Our target is a serine protease inhibitor from Lentinula edodes.

Target sequence: SLETGRYLIHNGNNIVSRNLAEDRSLNPKRIVLLEPTDKIQLTWIIEKSGDEYILNNRGAPTAHIEDHVFALLIHQEGATKWSIEAVPRHGRNAYIIKGSDGKGWVAPDKAGEQIIYRTLIVGPSEPPTFPLNQVFQIIKLE

Starting minibinder: MTKEQREYVEAVFEYFVKEYRALGGGDGDVELDDYDTENLAEVFREQGINLTEEQVVELFEEWKKERQ

Predicted structure:
């Protein structure tokens, strides 16, 4: 179970966050896969709400809109409460991020592209394995 | 601001400009508007660096001049 706090989110060697330079509107902002960097931290605030979580990026909670994940700058009451399931078979800090409808976060094939929200695939083994594009590293910062 | 904090601020500016240009902002002079300034101030605050929006703009302009 994750505590409320500051985190990094990765998929493979890539960062999951918002672009630092975005269009200057108040429209929802894309959550994207980004090339790694060791010079700055692109952080999340994760808030535990019962058995669910709110994932905030620069003060904006995330939501699914159609088949993608966005951060909401306005109308934030529409934010998604995510279920975050540990999958230790894939590593100590490995998680699946799920919505309420069998869908969840899926990393795109390339950096620069947006995190996808779609039906998750579960491998047939016991305990189950998952495609790596569905597995996220969620790493707590001090 | 400590030396480490100043180095971090400068790294954020470098990253911001690189992303700005990659996302279609062009190769000319980069100016921060209120949206950019609020975003950068939040990024700094998350690292314990408390700057006003006015200070962010001042530091950004100073940083740009030093790179010429």

Every structure and outcome here is a computer's prediction of how the two proteins fit together, not a measurement.

## Design 1: D33E

We begin in a binder loop, where Asp33 forms a salt bridge with the target's Arg24. D33E comes out ahead in the prediction and becomes the current lead. Glutamate keeps the same bridge and packing, so the contacts don't explain the gain.

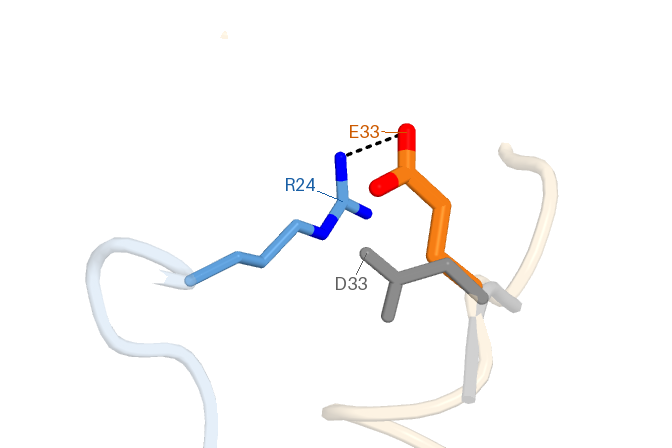
D33E beside target Arg24, with the old side chain gray, the new one orange and the target blue. Here and below, any dashes link polar atoms that lie close in one sampled model; some don't hold up in repeat predictions, and the text doesn't count them.

## Design 2: N39W+E46T

On the binder's second helix, Asn39 only brushes the target, while Glu46 hydrogen-bonds to target Arg6 and Thr43. Replacing both is expected to hurt. The binder sits differently, with Trp39 against target Arg24 and Leu26 and Thr46 lacking a steady partner. Either substitution could be responsible.

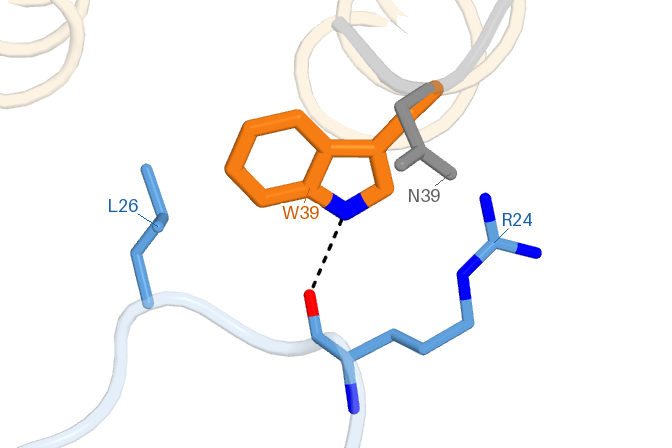
N39W with target Arg24 and Leu26, the old binder overlaid on the new pose.

## Design 3: Y8F

On the first helix, binder Tyr8 rests on target Ile40 and hydrogen-bonds to the backbone of Gln41. Removing its hydroxyl leaves the prediction about level, so we keep tyrosine. Phe8 loses the bond but still covers Ile40, suggesting that the ring matters more.

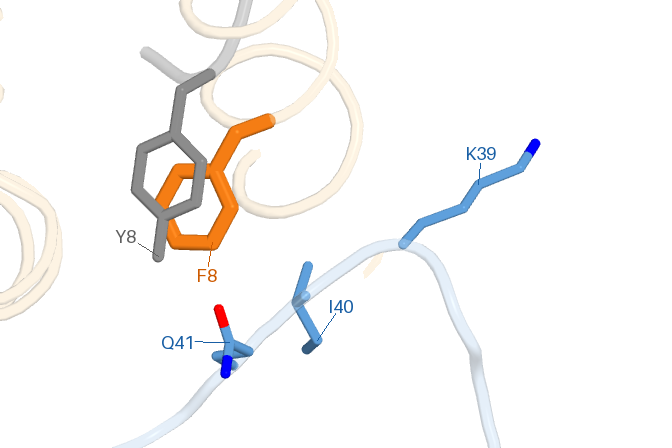
Y8F with target Lys39, Ile40 and Gln41.

## Design 4: E19Q

Binder Glu19 hydrogen-bonds to target Asn19 and the backbone of Leu20 and Ala21. E19Q makes little predicted difference and isn't carried forward. The neutral amide bonds to the same partners, so the charge seems dispensable.

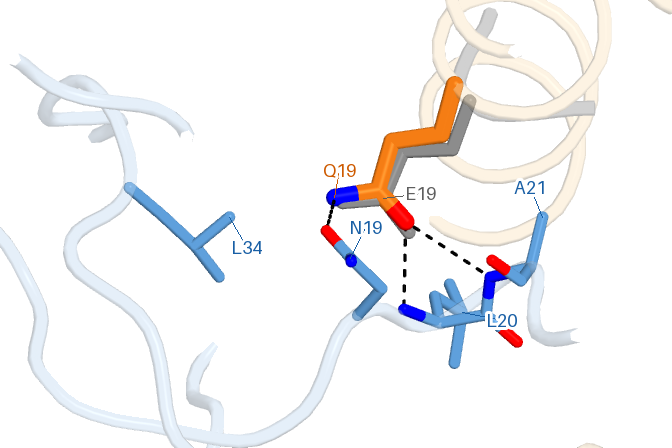
E19Q with target Asn19, Leu20, Ala21 and Leu34.

## Design 5: E19Q+Y35F

Now E19Q comes with a substitution at binder Tyr35, which hydrogen-bonds to target Glu22 and lies against Arg24, Lys29 and Leu73. This design falls behind in the prediction. Phe35 loses that bond and moves to target Ala21, while Gln19 gives up its hydrogen bonds and touches target Leu34. Since E19Q alone is neutral, the missing hydroxyl is the likelier cause, though the two may interact.

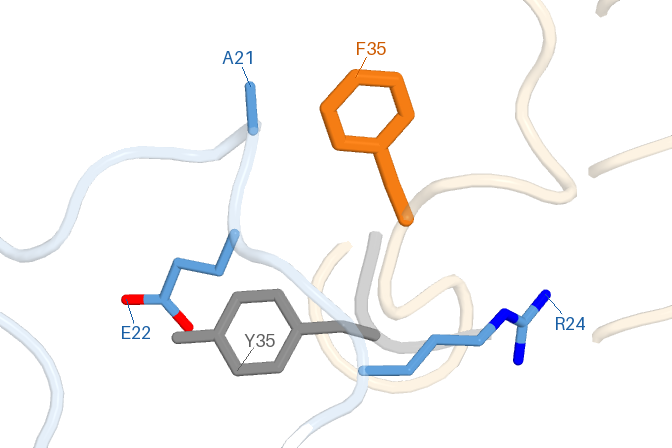
Y35F with target Ala21, Glu22 and Arg24, the old binder overlaid on the new pose.

## Design 6: E19Q+Y20H

Here E19Q is paired with a change to binder Tyr20, which grazes target Ala21 and Arg24. The prediction puts the pair behind the current lead. Gln19 lacks the bonds to target Asn19 and Ala21, and binder Glu33 loses its salt bridge. Perhaps glutamine holds its place less well once its neighbor changes.

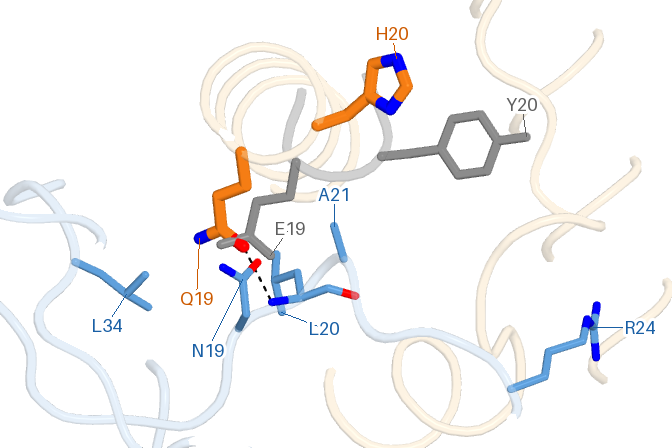
E19Q+Y20H with target Asn19, Leu20, Ala21, Arg24 and Leu34.

## Design 7: Q47E

Binder Gln47 hydrogen-bonds to target Gln41. With glutamate there, predicted binding is essentially unchanged, and the current lead stands. Glu47 gains a salt bridge to target Arg6, but the Gln41 bond goes, as does binder Glu46's backbone bond to Arg6. The gains and losses may cancel.

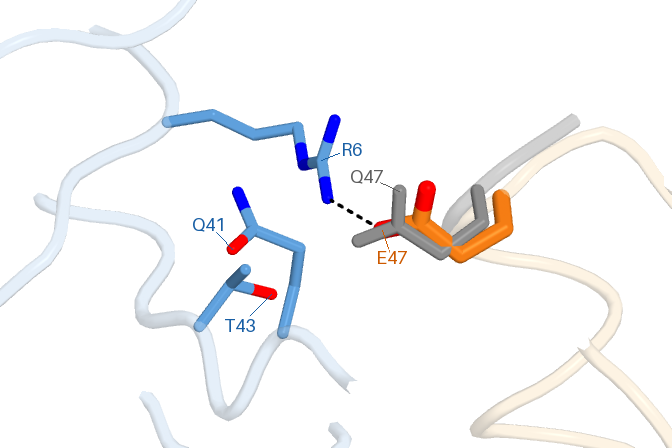
Q47E with target Arg6, Gln41 and Thr43.

## Design 8: E19Q+Y35E

Alongside E19Q, glutamate replaces binder Tyr35, the partner of target Glu22. This comes out far behind in the prediction. No reliable pose emerges, so we have no contacts to read. Plausibly, losing the ring while putting an acid near Glu22 is costly.

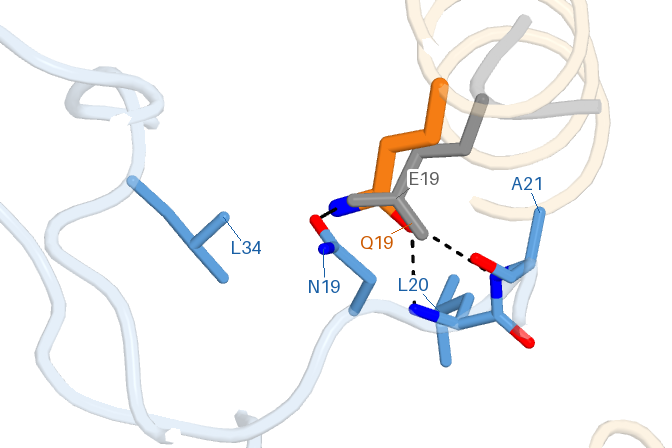
E19Q with target Asn19, Leu20, Ala21 and Leu34.

## Design 9: A11Y+N39K

Two lightly engaged binder residues grow: Ala11, near target Lys39 and Ile40, and Asn39, near target Arg18, Glu22 and Arg58. The combination is expected to hurt badly. Tyr11 adds packing and a hydrogen bond to target Thr37, and the new lysine forms a salt bridge with Glu22. But that lysine also sits close to both arginines. Repulsion may outweigh the added contacts, although neither substitution is tested alone.

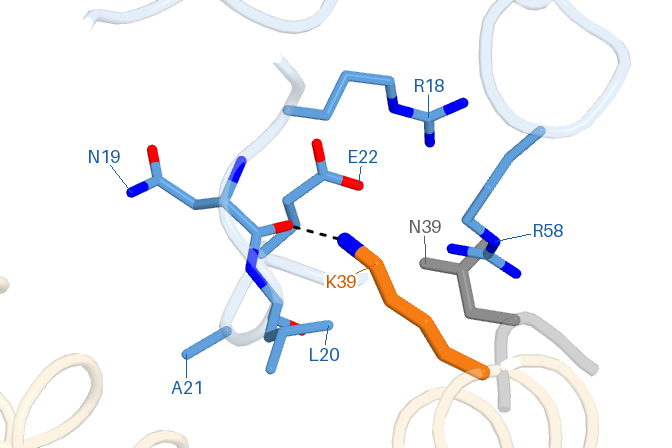
N39K among target Arg18, Asn19, Leu20, Ala21, Glu22 and Arg58.

## Design 10: Y8H+F16W

Next, two binder rings change: Tyr8, on target Ile40, and Phe16, on target Leu20 and Ala21. In the prediction, the design lands behind. Both new rings keep those partners; His8 bonds to the target backbone at Lys39 instead of Gln41, and Trp16 bonds to it at Leu20. Binder Glu31 and Gln47 lose hydrogen bonds, hinting at a poorer overall fit that we can't assign to either ring.

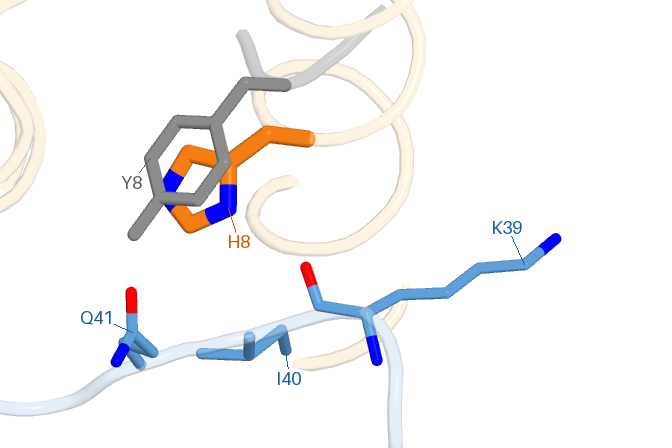
Y8H with target Lys39, Ile40 and Gln41.

## Design 11: Y20D+E46T

This design replaces binder Tyr20, at the edge of target Ala21 and Arg24, and binder Glu46, bonded to target Arg6 and Thr43. It finishes far behind in the prediction. The pose changes, and neither new residue holds a contact. Both designs containing E46T shift and fare worse, which casts suspicion on threonine, a poor helix former, without isolating it.

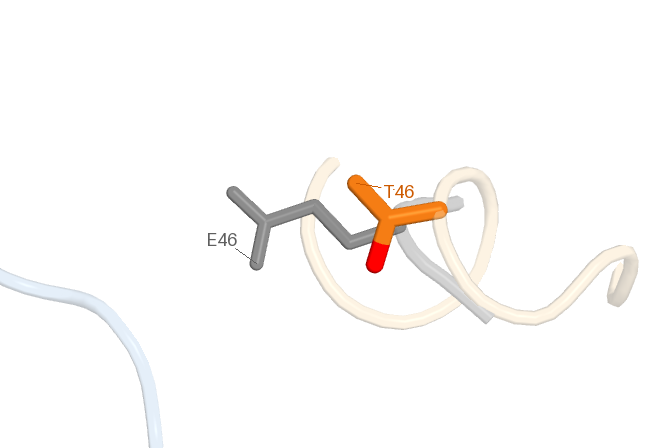
E46T, the old binder overlaid on the new pose, with no target residue near enough to draw.

## Design 12: Y20H+G24Y

Binder Tyr20, with its glancing contacts, changes together with Gly24, which has no steady target partner. The pair is expected to help, and it joins D33E in the current lead. Yet His20 only skims target Ala21, and Tyr24 makes no lasting contact. Elsewhere, binder Tyr15 gains a bond to target Glu35's backbone, and binder Glu33 trades its salt bridge for a backbone bond to target Arg24. The benefit may be indirect. Notice that Y20H also appears in design 6, so its companion seems to matter.

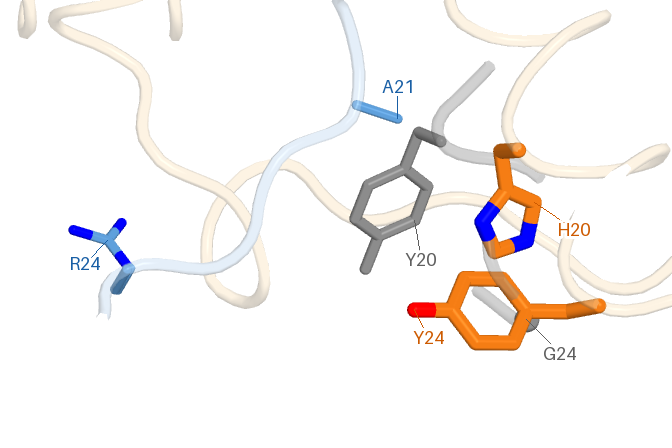
Y20H+G24Y with target Ala21 and Arg24.

## Design 13: E46Q

In this lead, binder Glu46 hydrogen-bonds to target Thr43. E46Q is predicted to be a draw, so glutamate stays. Gln46 has only faint contact with target Arg6, Thr43 and Arg58. Apparently the bond is expendable, and its loss alone probably doesn't explain the E46T designs.

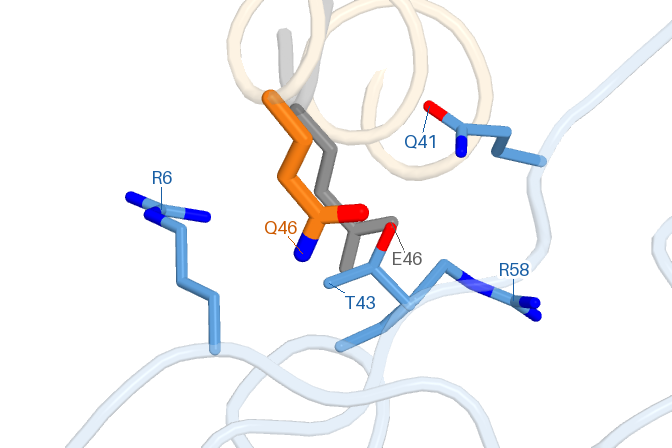
E46Q with target Arg6, Gln41, Thr43 and Arg58.

## Design 14: L23Q+Y35D

Binder Leu23 now scarcely reaches the target, while binder Tyr35 lies against target Ala21 and Glu22. Substituting both is expected to hurt a great deal. Gln23 bonds to Ala21's backbone, but Asp35 is left touching only target Arg24. As in design 8, an acid replaces the ring near Glu22, making it the likelier culprit, though again it isn't isolated.

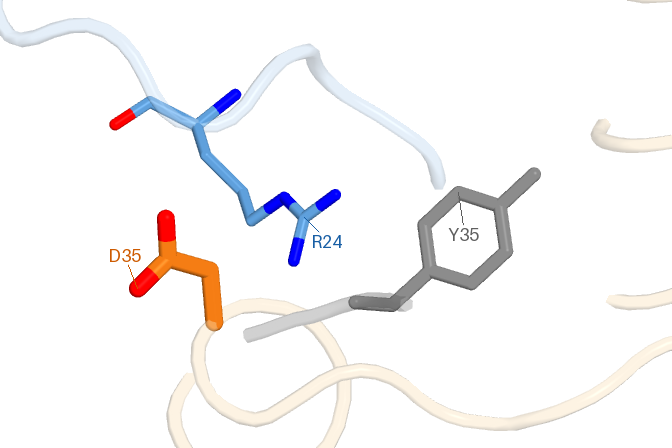
Y35D with target Arg24, the old binder overlaid on the new pose.

## Design 15: E14D

Binder Glu14 makes marginal contact with target Lys39. Shortening it hardly moves the prediction, and we retain the current lead. Asp14 has no steady partner, but there was probably little to lose.

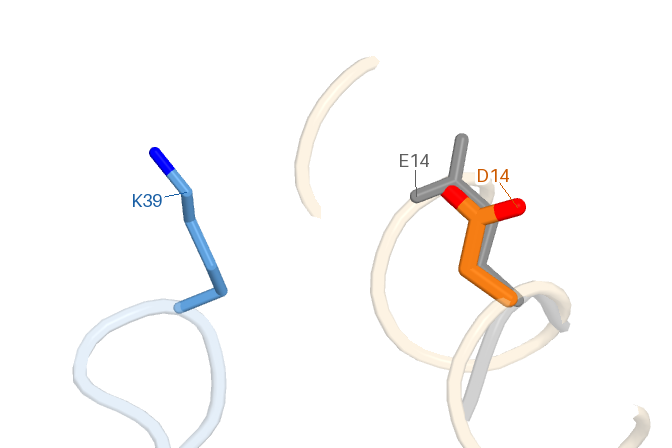
E14D with target Lys39.

## Design 16: V12I+E33D

Binder Val12 sits on target Ile40, and binder Glu33 holds target Arg24 through a backbone bond. V12I+E33D comes out ahead in the prediction and becomes the current lead. Ile12, one carbon larger, spans target Leu20 and Ile40, while Asp33 restores the salt bridge. Either could contribute. Since this reverses design 1, the preferred acid may depend on its surroundings.

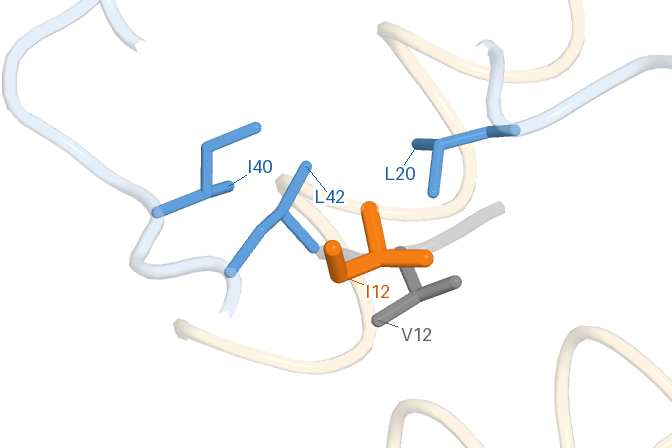
V12I with target Leu20, Ile40 and Leu42.

## What the predictions favor

Design 16 is the best overall, far ahead of the start in predicted binding, with a confidently modelled interface. Its net substitutions are V12I+Y20H+G24Y.

Final sequence: MTKEQREYVEAIFEYFVKEHRALYGGDGDVELDDYDTENLAEVFREQGINLTEEQVVELFEEWKKERQ

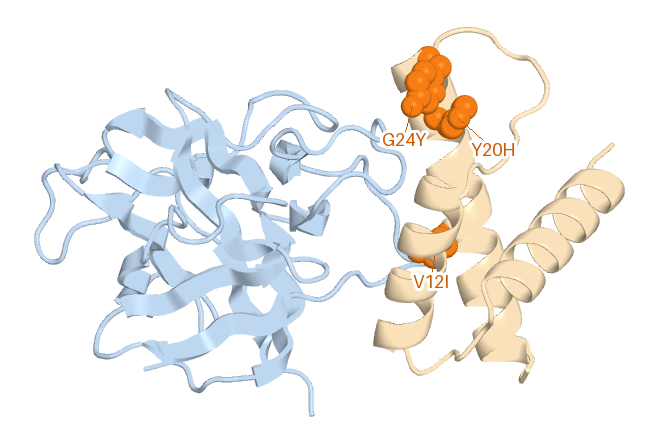
The final complex, target pale blue and binder pale orange, with side chains that differ from the start as orange spheres.

So what does this target want? The predictions favor a hydrophobic face on the binder's first helix, with Tyr8, Ile12, Tyr15 and Phe16 covering target Leu20 and Ile40; phenylalanine also serves at position 8. Binder position 19 suits a hydrogen-bonding side chain for the target's Asn19 to Ala21 loop, with glutamate the safer choice. Binder His20 and Tyr24 are favored as a pair, despite little direct contact.

Further along the binder, the predictions favor an acid at 33 facing target Arg24 and a tyrosine at 35 beside target Glu22. Positions 46 and 47 accept glutamate or glutamine. The warnings all come from paired substitutions, so they are less certain: avoid replacing Tyr35, especially with an acid, and be wary of lysine or tryptophan at 39, threonine at 46 and aspartate at 20.